The target is the type IV pilus assembly protein PilZ from Methylorubrum.

Target sequence: MLQKDAVQPLTIVLPAFCRVPDRIDFYAVTGDVSMRGVRLRSASLPRRGEVVECRIRGIDPFEGRVVQVTQTDFTVKVGGASPGVIARQLFEAGRSQPKPEPPVRVHPRFVPRRTDVEVARSDGQSFAARILNLSASGVAVAAARYVEPDSIVTIGATLARVVRRFEGGFGAAFLQPFDHGSIGPDFVL

Starting minibinder: MRRITDDEFDRFSREYNRARKATWDRVFREEWPYAGDPDEELRVYSRADEKLDELADAMLRAAQR

This is the structural model for those sequences.
């Protein structure tokens, strides 16, 4: 799934206890939550059309009718008088969940004045590339040639480890980060 | 017919939440410092989600058996 801003359901991961009356109790974990329904993952799946009673700590007990079942999850449409209240409670629970905060970036990214650069692979082959941005600790380049993830390359005169590839280029982390004060528009790798 | 007690649900919930947090923390500790641009940052989140899906599948299967 592409990371789109606007109309995506919100992923909220909470443990749940589910019951189909007179048939089965089972554990589940929520996933996508929207005003239209709640998707849950489980090792025991209900049947389409069944009514599932759901309990999640901190959320009012609710029921939902199963509208979709896959190999690993099912989706319920929340029933009763207050489906919007349940959705709002789930959204708030998701916002309140402890999540690791990403560390602040060590070094900000710039686009230097001179972007042409030569990349040399560990096998001795080299090719032209264009710097998309760089920081004291890494660089992203546009290049037509393939580089192996985790391989060591020389970008200009600087050794770096390829950390990821993307369409039309790759990102690399310098083996020896530069001093932040030396980075500016005239910087050359 | 399998019945799940409140104590069993509480235990599952605590164990799952602990393991989820540990998995998130490990992925971010190991990978976030080296994410050099926004696309790499998104990849770290995607890998964490993959690991959480694997965790959920494993814990749900174990608890249901």
């Amino acid at each position: 799934m592409l990371q789109k801003d606007a109309v995506q359901p919100l992923t909220i991961v909470l443990p749940a206890f589910c019951r189909v009356p007179d048939r089965i109790d089972f554990y589940a974990v929520t996933g996508d939550v929207s005003m239209r329904g709640v998707r849950l993952r489980s090792a025991s799946l209900p049947r389409r059309g069944e009514v599932v009673e759901c309990r999640i700590r901190g959320i009012d007990p609710f029921e939902g009718r199963v509208v979709q079942v896959t190999q690993t999850d099912f989706t319920v449409k929340v029933g009763g008088a207050s489906p919007g209240v349940i959705a709002r409670q789930l959204f708030e629970a998701g916002r309140s969940q402890p999540k690791p905060e990403p560390p602040v970036r060590v070094h900000p990214r710039f686009v230097p004045r001179r972007t042409d650069v030569e990349v040399a692979r560990s096998d001795g082959q080299s090719f032209a590339a264009r710097i998309l941005n760089l920081s004291a600790s890494g660089v992203a380049v546009a290049a037509a040639r393939y580089v192996e993830p985790d391989s060591i390359v020389t970008i200009g005169a600087t050794l770096a480890r390829v950390v990821r590839r993307f369409e039309g280029g790759f990102g690399a982390a310098f083996l020896q980060p530069f001093d932040h004060g030396s980075i500016g528009p005239d910087f050359v790798l | 017919m399998r019945r799940i007690t409140d104590d069993e649900f509480d235990r599952f919930s605590r164990e799952y939440n602990r393991a989820r947090k540990a998995t998130w923390d490990r992925v971010f500790r190991e990978e976030w410092p080296y994410a050099g641009d926004p696309d790499e940052e998104l990849r770290v989140y995607s890998r964490a989600d993959e690991k959480l899906d694997e965790l959920a599948d494993a814990m749900l299967r174990a608890a249901q058996r």

All structures and outcomes here are computed, with each swap's effect inferred from a modelled interface rather than measured.

The first variant, Y34F, leaves predicted binding about the same. In a binder loop, Tyr34 only grazes the target's Val163, while Phe34 rests against Val163 and Gly171. The closer contact brings no clear benefit, and the starting design remains the running best.

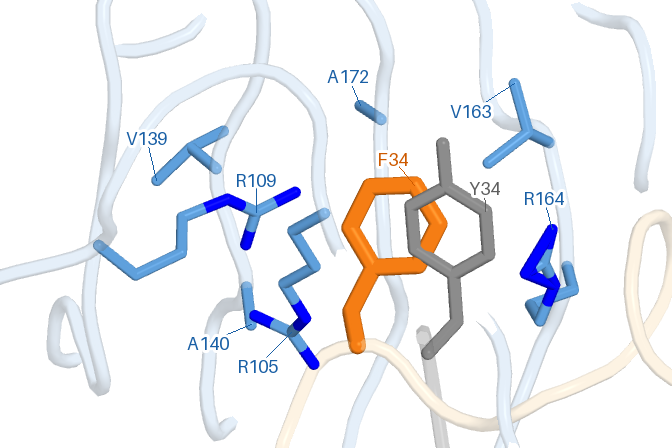
Y34F near the target's Val163 and Arg164, with the old side chain in gray, the new one in orange and target residues in blue. Throughout, dashed lines are the polar contacts of just the one model drawn; the text goes by what most predictions agree on, which may be fewer bonds.

Combining F9Y and R20G in the binder's first helix is predicted to weaken binding greatly. Phe9 normally lies against the target's Pro15, Ala16, Phe17 and Tyr27, and Arg20 against Val13. The variant cannot be placed reliably on the target. A hydroxyl may suit that greasy patch poorly, and glycine can destabilize a helix, but either swap could be responsible.

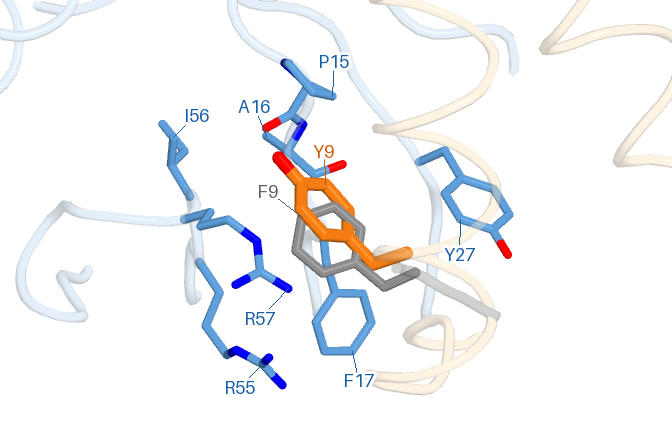
F9Y laid onto the earlier design's pose, among the target's Pro15, Ala16, Phe17 and Tyr27.

With K21Y, predicted affinity rises. Lys21, in the first helix, has no lasting contact, whereas Tyr21 lies along Pro98, Lys99 and Pro100 in a target loop. Aromatic rings stack well against proline, which probably explains the gain. Nearby, the binder's Arg20, Trp24 and Asp25 also make new contacts with this loop. This variant becomes the running best.

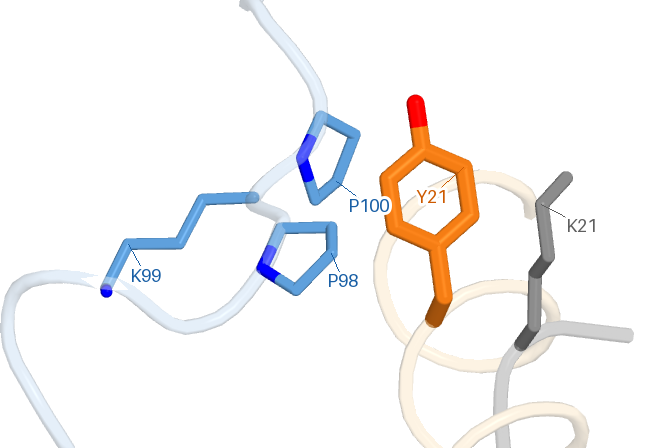
K21Y beside the target's Pro98, Lys99 and Pro100.

R14N is expected to hurt. Arg14 has no stable partner, and Asn14 gains a hydrogen bond to the target's Arg57. Farther along the same helix, however, Trp24 loses the target's Lys99, and Phe28 loses Pro100 and Glu101. Those losses may outweigh the new bond, so the swap is dropped.

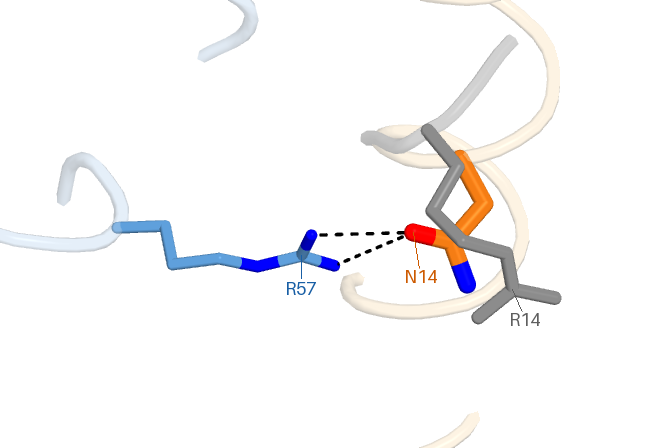
R14N next to the target's Arg57.

Predicted binding is also weaker with Y45F. Tyr45, in the binder's second helix, touches the target's Val7, but Phe45 holds no consistent contact. Only a hydroxyl has been removed, which suggests that it provides reach or helps position the ring. Tyrosine stays.

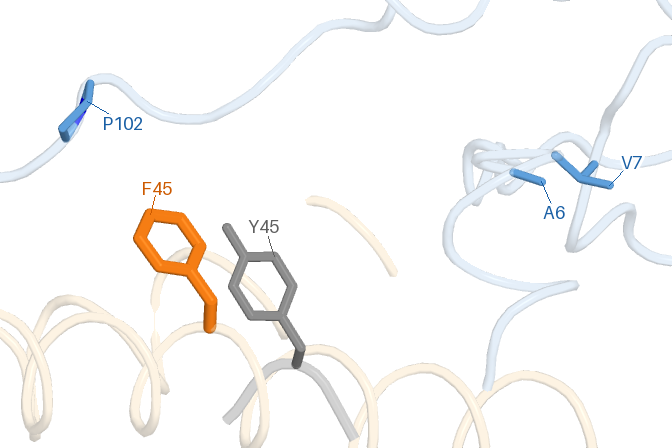
Y45F with the target's Ala6, Val7 and Pro102.

Together, F9L and F12W are predicted to be harmful. The binder's Leu9 keeps the target's Phe17 and Arg55 and reaches Arg57, but gives up Pro15, Ala16 and Tyr27. Trp12 retains Phe12's contacts with Pro15 and Tyr27 and adds hydrogen bonds to the backbone of Ala16 and Ala28. Poorer coverage at position 9 is a plausible cause, though the swaps are not separated. Neither is kept.

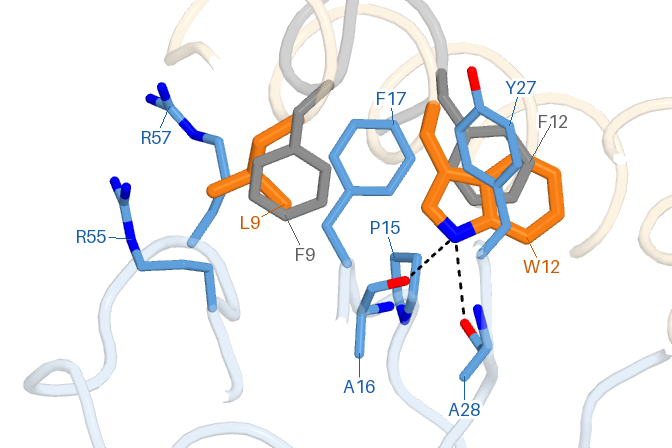
F9L and F12W against the target's Pro15, Ala16, Phe17, Tyr27 and Ala28.

Predicted affinity falls steeply when F9N is paired with D53Y. Of Phe9's target partners, the small, polar Asn9 retains only Phe17. In the second helix, Tyr53 still touches the target's Arg41 but cannot form Asp53's salt bridge with it. The binder shifts position, perhaps because it has lost both a hydrophobic anchor and a charge pair, and the variant is discarded.

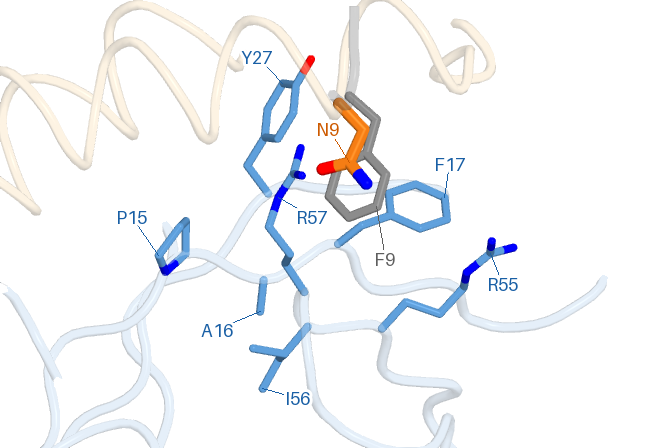
F9N near the target's Pro15, Phe17 and Tyr27.

The pair Y21F and D49R is predicted to be harmless but no real help. The binder's Phe21 meets the target's Pro98, Lys99 and Pro100 just as tyrosine does, suggesting that the ring is what matters there. In the second helix, Asp49 merely brushes the target's Thr11, while Arg49 ends up near the like charge of Arg39. The running best is unchanged.

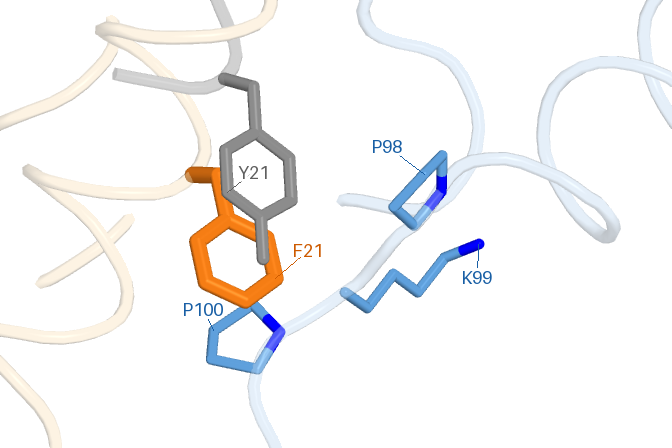
Y21F alongside the target's Pro98, Lys99 and Pro100.

Pairing Y16F with D49R is predicted to strengthen binding. Phe16, in the first helix, keeps tyrosine's contacts with the target's Val13, Pro15 and Val29, a nonpolar patch that may prefer a ring without a hydroxyl. This time the binder's Arg49 lies against Leu10, Val13 and Gly31 and hydrogen-bonds to the backbone of Pro9 and Gly31, a role suited to its long chain and hydrogen-donating tip.

Since Arg49 sits differently in the previous variant, its value may depend on the surrounding residues, and neither swap can take sole credit. Both enter the running best, joining Tyr21.

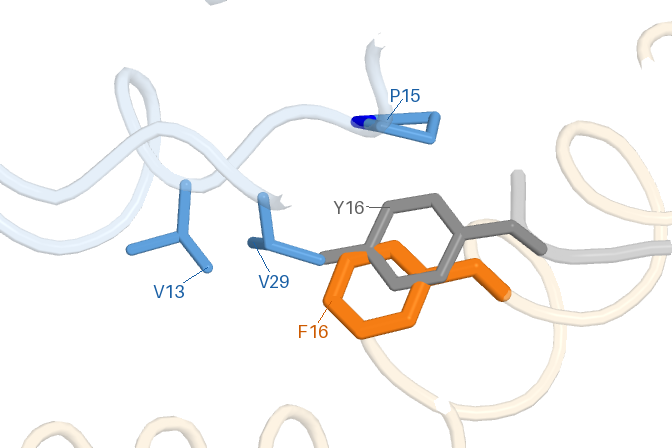
Y16F against the target's Val13, Pro15 and Val29.

L52A makes predicted binding much weaker. Leu52 reaches from the second helix to the target's Leu10, and alanine is too short to maintain the contact. The binder moves, and its Trp24 also loses Leu10 and Lys99. Leucine appears to support a whole hydrophobic cluster, and it is retained.

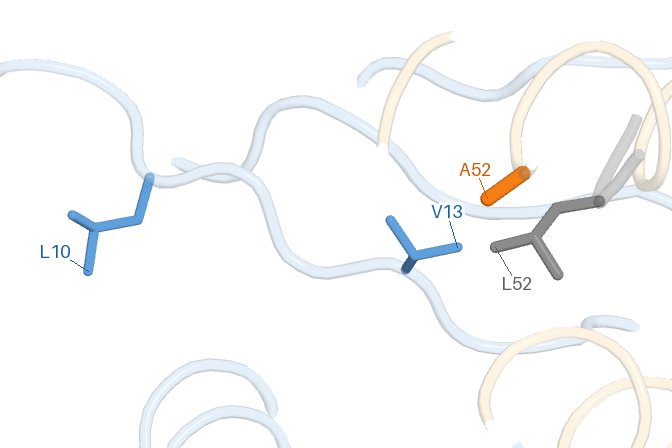
L52A near the target's Leu10 and Val13.

W24K is expected to hurt badly. The binder's Trp24 spans Val7, Leu10 and Thr11 in a target helix and Lys99 and Pro100 in the proline-rich loop. Lys24 touches only Leu10, and the binder's Asp25 and Phe28 lose loop contacts too. A slender, charged chain apparently cannot bridge these surfaces as the broad ring does, so tryptophan stays.

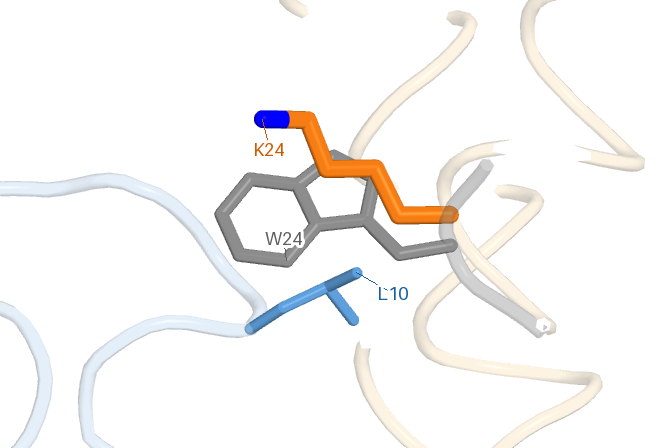
W24K beside the target's Leu10, with the old binder laid onto the new pose.

With D10N and L60G, predicted affinity drops sharply. Neutral Asn10 loses the salt bridge from the binder's Asp10 to the target's Arg57. Leu60, late in the second helix, nestles among the target's Tyr27, Ala28, Val29, Arg41 and Ser42, whereas Gly60 only skims Val29 and Ala43. Either loss could matter, and both swaps are rejected.

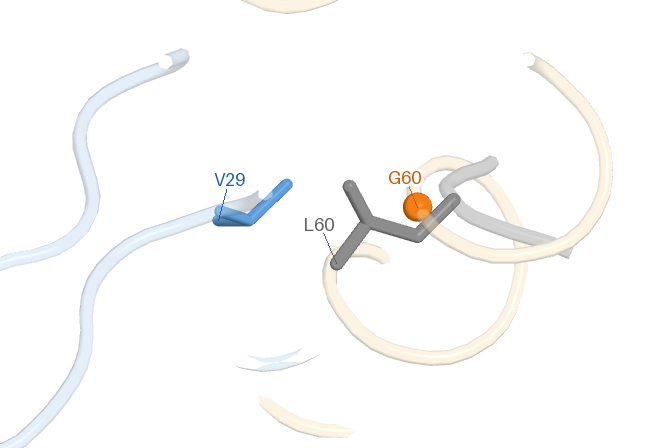
L60G near the target's Val29, with the old binder laid onto the new pose.

G36H is predicted to weaken binding. Gly36, in the loop between the binder's helices, has no persistent contact, while His36 reaches the target's Ala140 and Phe166. The added contacts do not explain the decline, though the loop may need glycine's flexibility. The swap is not carried forward.

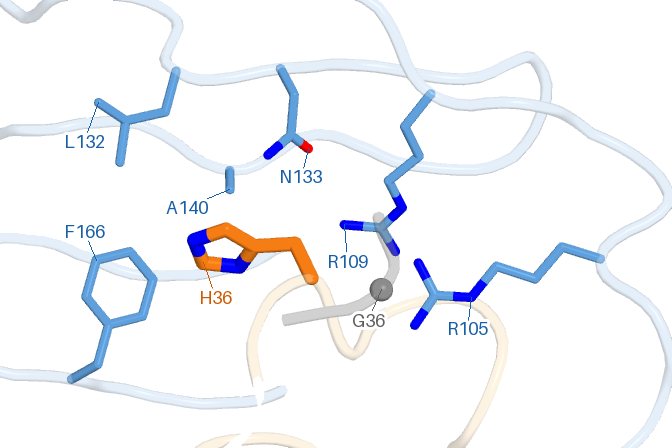
G36H near the target's Ala140 and Phe166, with the old binder laid onto the new pose.

R2K and R3K together leave predicted affinity essentially level. At the binder's flexible tip, Lys2 turns Arg2's faint contact with the target's Asp25 into a hydrogen bond between backbones, while Lys3 loses Arg3's salt bridge to that residue. The changes may offset each other or simply matter little, and the running best stands.

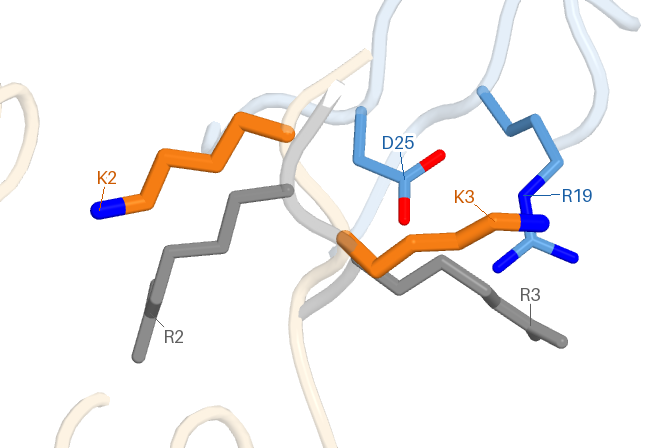
R2K and R3K with the target's Arg19 and Asp25.

W24F combined with Y45L is predicted to be harmful. The binder's Phe24 keeps the target's Lys99 and Pro100 but no longer reaches Val7, Leu10 or Thr11. Leu45 loses Tyr45's hold on Val7 and Leu10. Both smaller side chains retreat from the same target helix, which probably accounts for the result, although their shares are unknown. Neither is adopted.

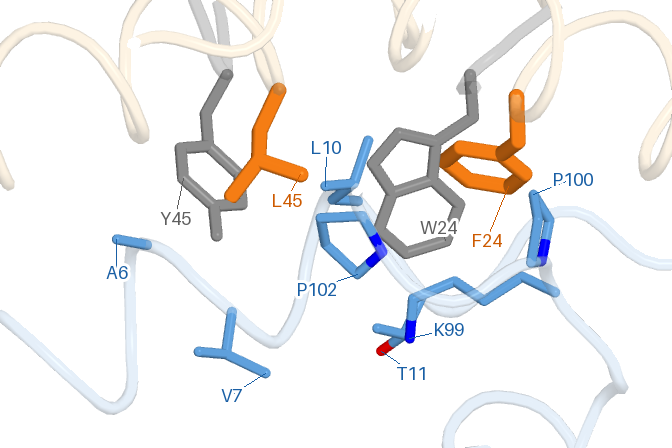
W24F and Y45L around the target's Val7, Leu10, Thr11, Lys99 and Pro100.

The best design overall carries Y16F, K21Y and D49R. Its modelled interface is confident, and its predicted binding is far stronger than the starting design's.

Final sequence: MRRITDDEFDRFSREFNRARYATWDRVFREEWPYAGDPDEELRVYSRAREKLDELADAMLRAAQR

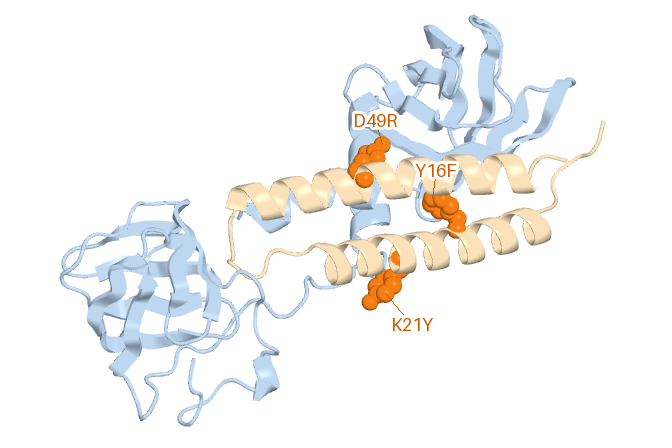
The final complex, with the target in pale blue, the binder in pale orange and side chains that differ from the start as orange spheres.

For this target, the predictions favor broad aromatic and hydrophobic coverage. The proline-rich loop suits an aromatic ring at binder position 21, supported by Phe28 and Trp32. The target's helix around Val7 and Leu10 suits tryptophan at 24, tyrosine at 45 and leucine at 52. The surface around Pro15, Phe17, Tyr27 and Val29 is covered by phenylalanines at 9, 12 and 16 and leucine at 60, although the evidence for these comes from paired swaps.

Among polar residues, the predictions favor arginine at binder position 49 when combined with Phe16, and are consistent with keeping aspartates at 10 and 53, facing the target's Arg57 and Arg41. They argue against shrinking the large anchors or making them polar, removing Tyr45's hydroxyl, and introducing Asn14 or His36. An extra hydrogen bond or peripheral contact is not enough by itself to raise predicted affinity.